Target, a J domain-containing protein from the Bacteroidota/Chlorobiota group: MRYFSGISDINSLTLIYRRLAMLNHPDMGGNPEVMKRINIEYEELKSQLKGENKENSGYSINQEVFVNKSPARIIHIGEYIIIVQSTLTNRKAIFNKKSGICLSNPELKLSTKKHIRYAGR

Starting minibinder: NPLSSKEIYDIADKFLKRLELILKYSRDKEAIEEIKRRTREALKKLGDKDLAELFEEAFENIIKKAQ

Computed backbone of the complex, before any changes:
Amino acid sequence: MRYFSGISDINSLTLIYRRLAMLNHPDMGGNPEVMKRINIEYEELKSQLKGENKENSGYSINQEVFVNKSPARIIHIGEYIIIVQSTLTNRKAIFNKKSGICLSNPELKLSTKKHIRYAGR
Amino acid sequence: NPLSSKEIYDIADKFLKRLELILKYSRDKEAIEEIKRRTREALKKLGDKDLAELFEEAFENIIKKAQ
Repeated sequence: MRYFSGISDINSLTLIYRRLAMLNHPDMGGNPEVMKRINIEYEELKSQLKGENKENSGYSINQEVFVNKSPARIIHIGEYIIIVQSTLTNRKAIFNKKSGICLSNPELKLSTKKHIRYAGR
Repeated sequence: NPLSSKEIYDIADKFLKRLELILKYSRDKEAIEEIKRRTREALKKLGDKDLAELFEEAFENIIKKAQ
């Protein structure tokens, strides 16, 4: 990181970001490209620091989940994604953690509820 | 010496987040191509071709959605 080296807590990050934004804001004569890089580094480090303090958002490794109707288990919980593996086929799929929607196929949705069979199909 | 699956998943997760931020703040085509290249390099170490293809597809879908 260029602009936030050595920062390990959210309060210090916020303080330094506000100072950097004030000094580099385009309205104050700052370079817009520098401000874009500051914003990217800020959001990335903010997410890392918050992610380290927030354990898994209620998910657990090996937790049983469902991809639509199909059983799977969680094999990875990241800051942005969840990876699951089908217990029937061993195929893996990648989901957006917040939305529960598969990144490669928006028809696939992650659920923690057991699938309820249709009587009438 | 070789990276674990967890370490590779964490690297790919960080690259997906960085791509999202680049698309939000800059839309710099050179930065987008650099993050795609770095991700492809990291995914080669995964040893799981099917999962690597899923990550590649995820990057392309995120870029397409942002257009």

All structures and binding outcomes here were predicted by computer, and none was measured.

## Design 1: K14M

The edit K14M was examined, and it diminished predicted binding. Binder K14, in helix 1, had no stable target contact, and methionine only grazed target Y3. The binder shifted, its R18 losing a salt bridge to target E44 and its Y25 leaving target N39. The shift may have mattered more than any single contact. The starting binder remained the parent sequence.

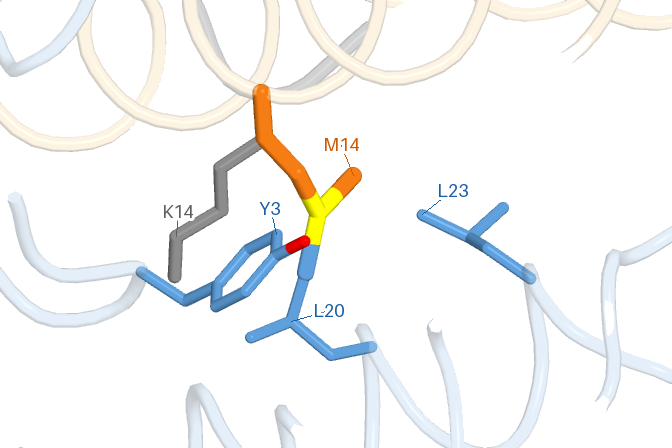
K14M near target Y3, L20 and L23 (blue), with the old binder laid onto the new pose, the old side chain in gray and the new one in orange. Only one of the repeated predictions is pictured each time, with dashes for its possible hydrogen bonds; some don't hold up in repeat predictions, and the text doesn't count them.

## Design 2: E57S and I62L

According to the structural model, E57S with I62L left binding essentially unaffected. In helix 3, binder E57 had rested against target S104 and binder I62 against target Y80; their replacements only brushed those residues. Binder N61 gained a hydrogen bond to the backbone of target S104, while binder Y25 lost one to target E43. These small changes may have balanced out. Neither edit was kept.

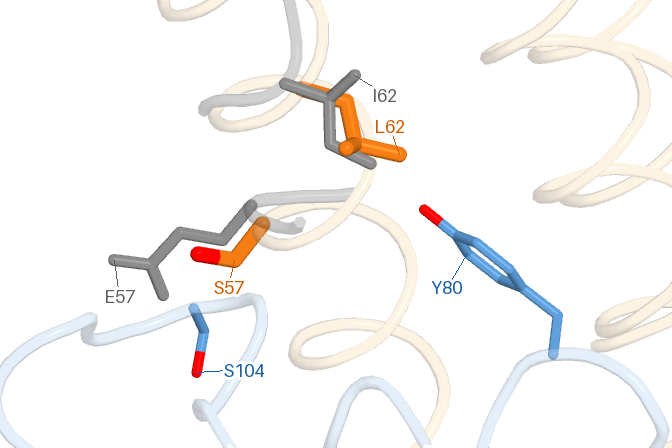
E57S and I62L beside target S104 and Y80.

## Design 3: F55M and I62V

After F55M and I62V, the binder was predicted to hold the target more loosely than the parent sequence did. The F55 ring in binder helix 3 had covered target I81, I83 and I94, whereas methionine reached only I94. The shorter binder V62 lost target Y80, and binder E57 came away from target S104. Reduced hydrophobic coverage was a plausible cause, though neither edit was tested alone. Both were dropped.

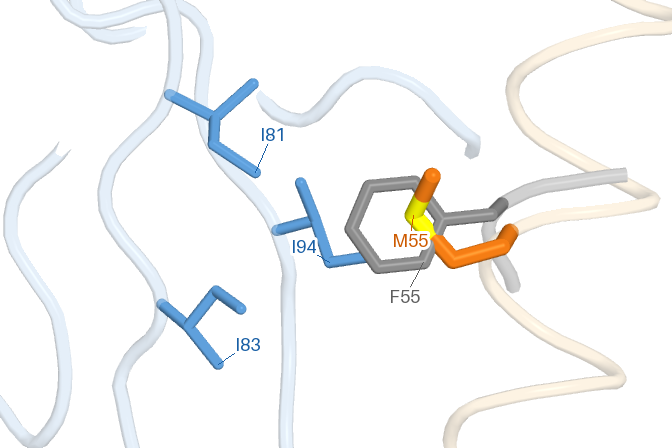
F55M beside target I81, I83 and I94.

## Design 4: K6R and I22Q

Of the parent sequence and the variant with K6R and I22Q, the better predicted binder was the parent, which was retained. Both helix 1 positions were peripheral before and after, with residue 6 skimming target H76 and residue 22 skimming target I40. Binder Y25 lost its packing and hydrogen bond with target E43. Design 2 had shed that bond without a net cost, so the contacts explained little.

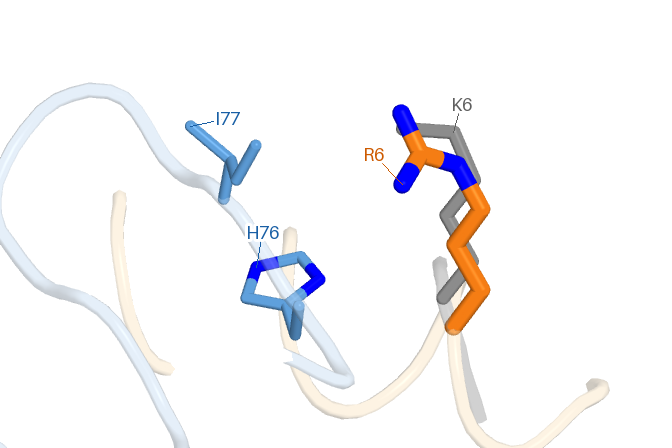
K6R near target H76 and I77.

## Design 5: R38K and E57Q

The sequence containing R38K and E57Q bound the target more tightly in the model and became the parent sequence. Binder position 38, in helix 2, made no lasting contact with either side chain, and binder Q57 touched target S104 more lightly than glutamate had. New hydrogen bonds joined binder D10 to target H76 and binder N61 to the backbone of target S104. The benefit may have been indirect and could not be assigned to either edit.

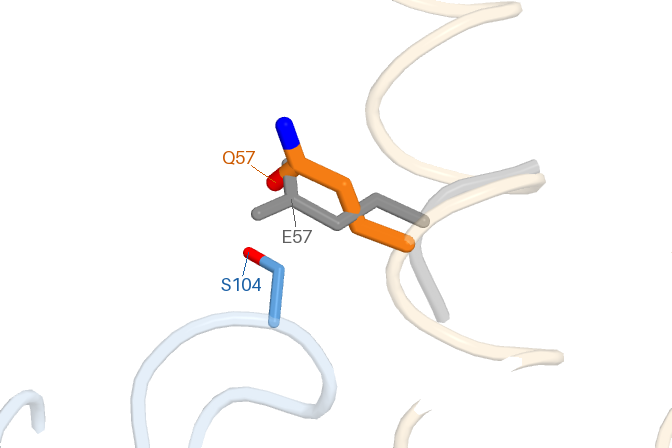
E57Q beside target S104.

## Design 6: F55L and A58T

F55L and A58T in the binder were expected to lower affinity, and were discarded. Like methionine before it, leucine at 55 kept target I94 but lost I81 and I83, suggesting that hydrophobicity without the ring's reach was insufficient. Binder T58 met target L103 as alanine had. Along helix 3, binder L51 left target K92 and I94, while binder L54 picked up target K92 and binder K65 reached target P106.

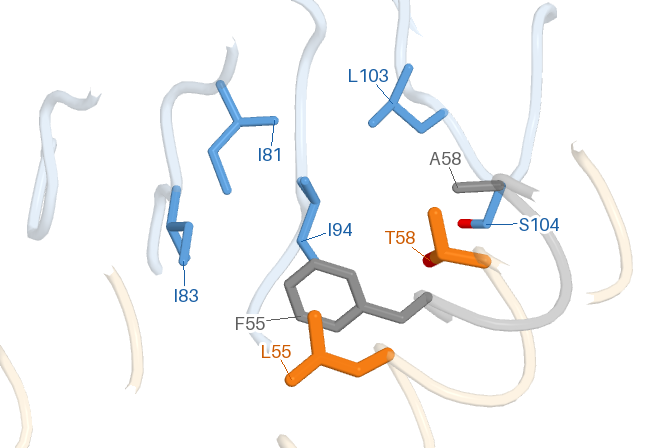
F55L and A58T among target I81, I83, I94, L103 and S104.

## Design 7: L54V

Here L54V was examined, and it enhanced predicted binding. The smaller, branched valine lay against target I94, as leucine had. Binder Q57 settled onto target S104, but binder D10 lost its hydrogen bond to target H76, binder L51 left target I94, and binder F55 left target I83. Valine may have let helix 3 sit more comfortably, although the contacts offered no clear explanation. L54V joined the parent sequence.

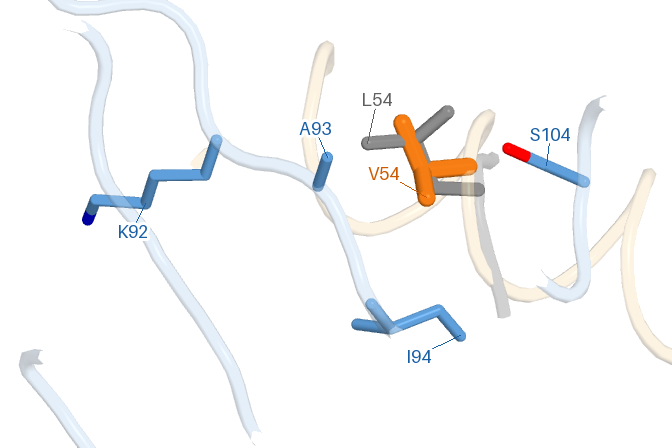
L54V near target K92, A93, I94 and S104.

## Design 8: R18L and Y25F

According to the model, R18L with Y25F left binding about the same. Leucine could not maintain the salt bridge from binder R18 to target E44. Binder Y25 had lain along target N39, I40 and E43, hydrogen bonding to the last; in a shifted pose, F25 met target S5 instead. Binder L21 also left target E43 and E44, so the hold on this target helix appeared replaceable. The parent sequence was unchanged.

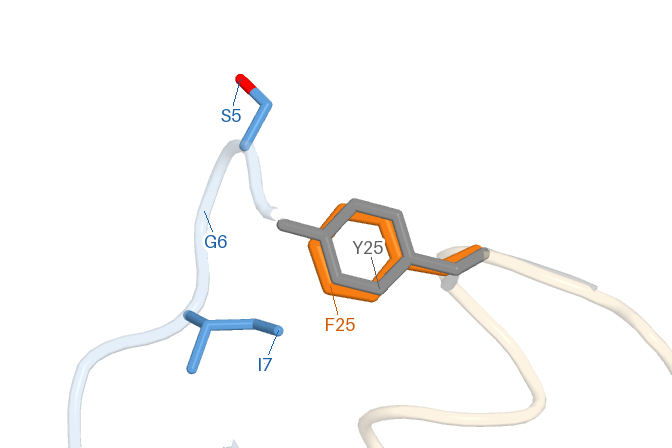
Y25F near target S5, G6 and I7, with the old binder laid onto the new pose.

## Design 9: F55H and N61D

After F55H and N61D, the modelled binder held the target far more loosely than the parent sequence did. The more polar histidine kept target I94 but lost I81. Binder N61 had hydrogen bonded to the backbone of target L103 and S104, which D61 merely grazed. Aspartate lacks asparagine's amide donor and is a poor partner for backbone carbonyls. Either change could have contributed, and neither was kept.

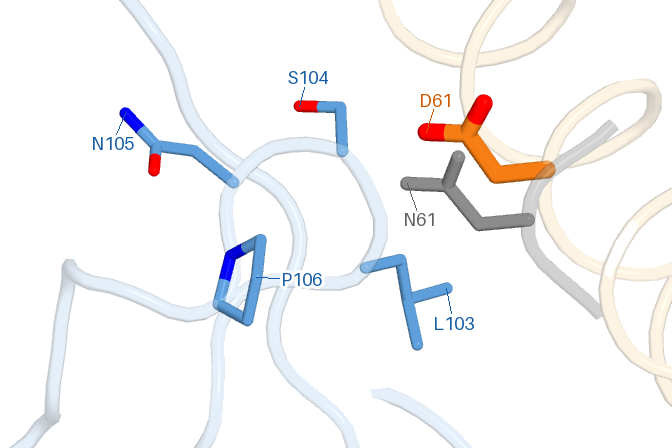
N61D beside target L103, S104, N105 and P106.

## Design 10: Y25F and L51Q

Between the parent sequence and the variant with Y25F and L51Q, the parent was by far the better predicted binder, and it stayed. Binder F25 made none of tyrosine's contacts, and binder K24 lost a salt bridge to target E43. Binder Q51 still leaned on target K92, and binder F55 regained target I83. Since Y25F had been tolerated in design 8, the polar glutamine in helix 3 was a suspect, but the different pose there left this uncertain.

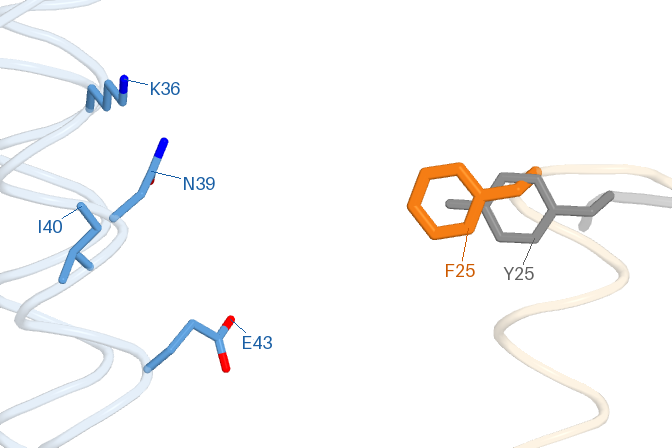
Y25F near target K36, N39, I40 and E43.

## Design 11: K45E and I62M

The sequence containing K45E and I62M was predicted to bind more tightly and became the parent sequence. Binder I62 had by then no steady contact, whereas the longer, flexible methionine reached the ring of target Y80. Binder position 45, in helix 2, stayed off the interface, and binder K24 lost its salt bridge to target E43. Methionine suits aromatic partners, which may explain the gain, but an effect of the charge reversal could not be excluded.

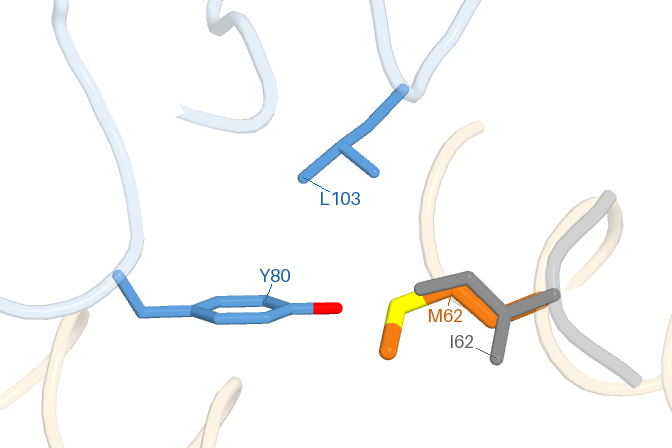
I62M beside target Y80 and L103.

## Design 12: A58S

A58S in the binder was expected to leave affinity intact. Serine preserved alanine's contact with target L103 and added a hydrogen bond to the backbone of target S104. That bond may only have repaid the cost of taking a hydroxyl out of water. The edit was not carried forward.

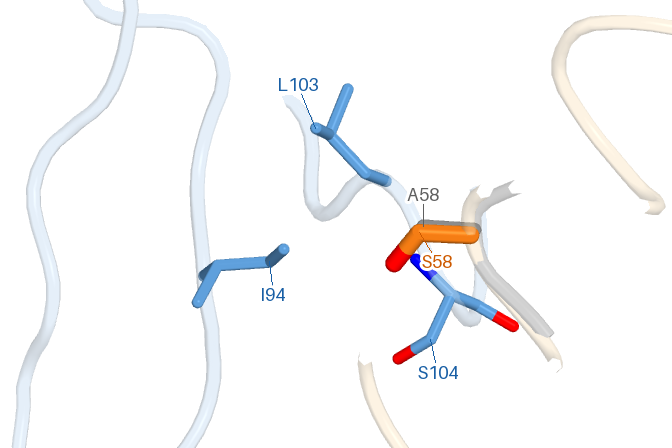
A58S among target I94, L103 and S104.

## Design 13: L21V and Y25R

L21V and Y25R were examined together, and predicted binding was essentially unaffected. Binder L21 had touched target I40, E43 and E44, and binder Y25 had touched target N39 and I40. Neither replacement found a stable partner, and binder R18 lost its salt bridge to target E44. This again suggested that the later part of binder helix 1 contributed little. Both edits were set aside.

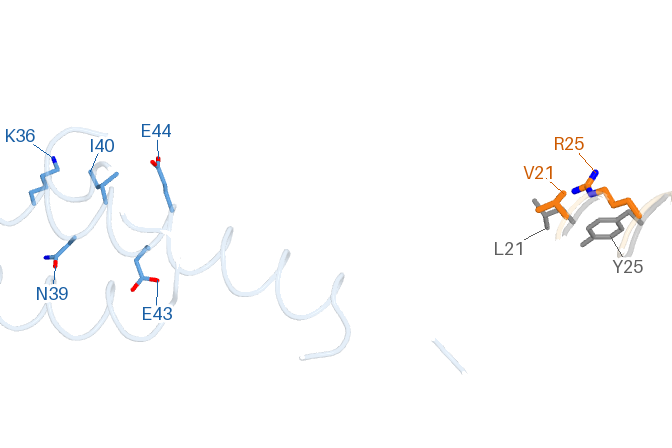
L21V and Y25R near target K36, N39, I40, E43 and E44.

## Design 14: K17E and E20S

According to the structural model, K17E with E20S left binding much as it was. Both helix 1 positions stayed against target Y80, although serine lost the hydrogen bond that binder E20 had made to it. Binder E17 hydrogen bonded to target S47 but sat near the like charge of target E79. Binder D13 gained a hydrogen bond to target H76 and binder K24 a salt bridge to target E43, while binder M62 left target Y80. Gains and losses seemed to cancel, and the parent sequence stood.

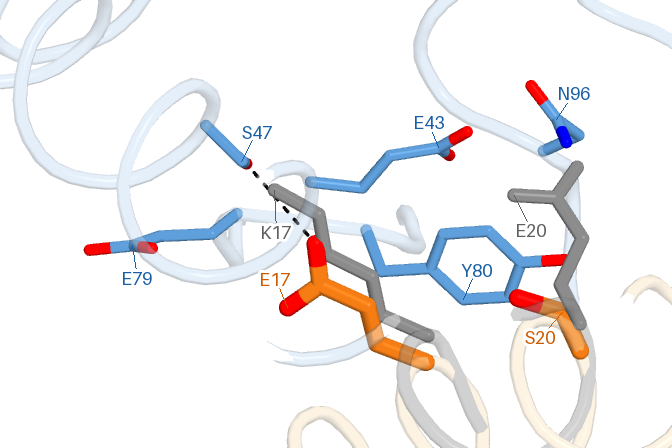
K17E and E20S near target E43, S47, E79 and Y80.

## Design 15: K14M and K65E

After K14M and K65E, the binder was predicted to hold on about as tightly as the parent sequence. Binder M14 lost lysine's faint contact with target E79, and binder position 65 had no steady partner either way. Binder R18 lost its salt bridge to target E44, and binder L21 left target I40 and E44. The contacts did not show why K14M was tolerated here but not in design 1. Neither edit was adopted.

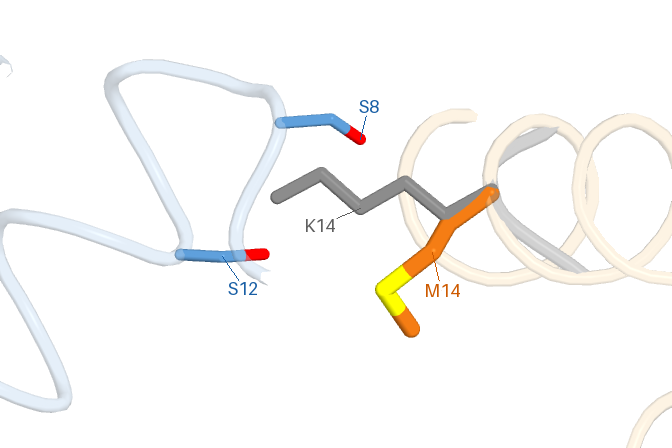
K14M near target S8 and S12, with the old binder laid onto the new pose.

## Design 16: D13W and S26D

D13W and S26D in the binder were expected to lower affinity sharply, and were dropped. The model could not place this binder reliably, so only the old contacts were informative. Binder D13 had nestled against target G78 through I81, hydrogen bonding to the backbone of E79, Y80 and I81, whereas binder S26 only skimmed target K36 and I40. Bulky tryptophan cannot accept bonds from backbone amides as a carboxylate does, making D13W the likelier cause.

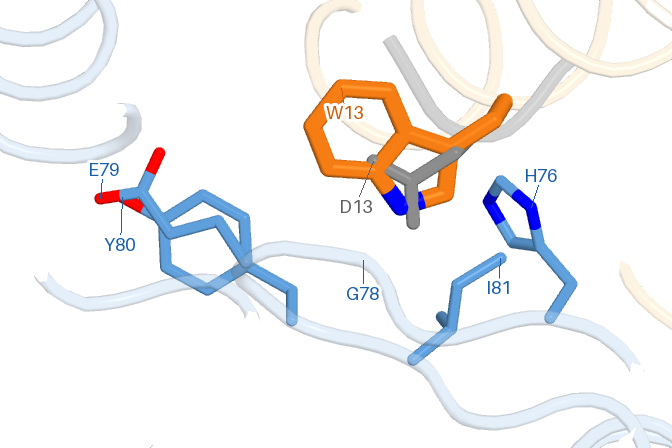
D13W with target H76, G78, E79, Y80 and I81.

## Design 17: Y9I

The sequence containing Y9I bound with about unchanged tightness in the model. Binder Y9, in helix 1, had spanned target I75, H76 and I83 and hydrogen bonded to target K92; isoleucine kept only H76. Binder L51 and F55 closed onto target I83, and binder D10 hydrogen bonded to target H76, perhaps compensating. Binder Q57 and N61 lost their packing and hydrogen bond, respectively, with target S104. The edit was not kept.

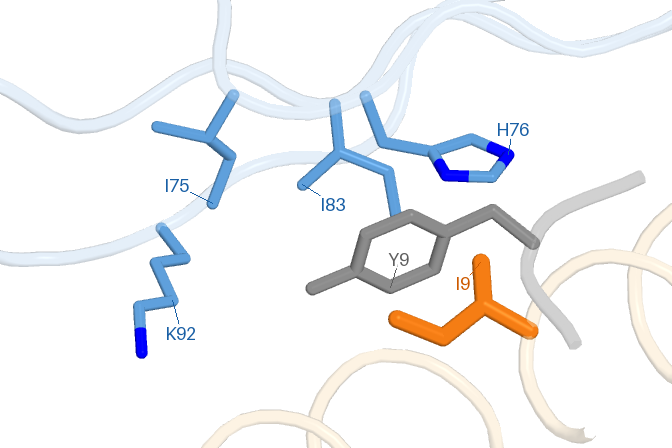
Y9I beside target I75, H76, I83 and K92.

## The final sequence and the target's preferences

The best sequence was design 11, carrying R38K, K45E, L54V, E57Q and I62M. It was predicted to bind far better than the starting binder, with a confidently modelled interface.

Final binder: NPLSSKEIYDIADKFLKRLELILKYSRDKEAIEEIKRKTREALKELGDKDLAEVFEQAFENMIKKAQ

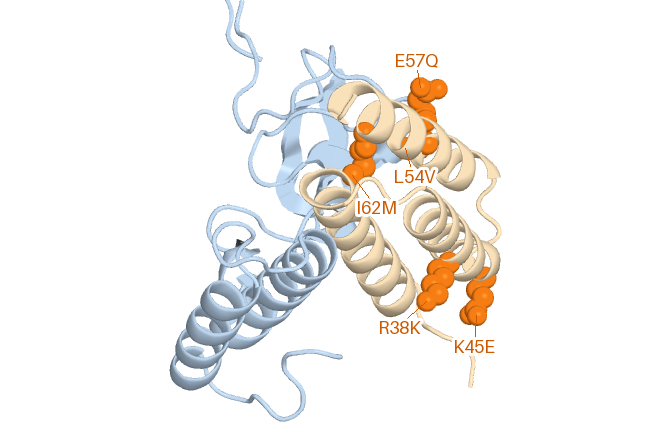
The final complex, with the target in pale blue, the binder in pale orange and the side chains changed from the start as orange spheres.

The predictions favored a binder anchored on the target's G78–Y80 loop, the strand residues I81 and I94, and the loop at L103 and S104. On the binder, this meant an aspartate at 13 to accept backbone hydrogen bonds, a phenylalanine at 55 to bridge the two isoleucines, and an asparagine at 61 to bond with the second loop. Leucine at 51 probably mattered too. These roles were inferred, since each position was changed only alongside another.

Valine at binder 54 was the only edit that improved predicted binding alone. Glutamine at 57 and a methionine at 62 reaching target Y80 each belonged to a favorable pair. Alanine or serine served at binder 58, and tyrosine or isoleucine at 9. Contacts from binder 18, 21 and 25 to the target helix around I40 and E44 could be lost at little predicted cost.

The predictions argued against bulk at binder 13, a negative charge at 61, a polar side chain at 51, and any residue at 55 that fell short of target I81.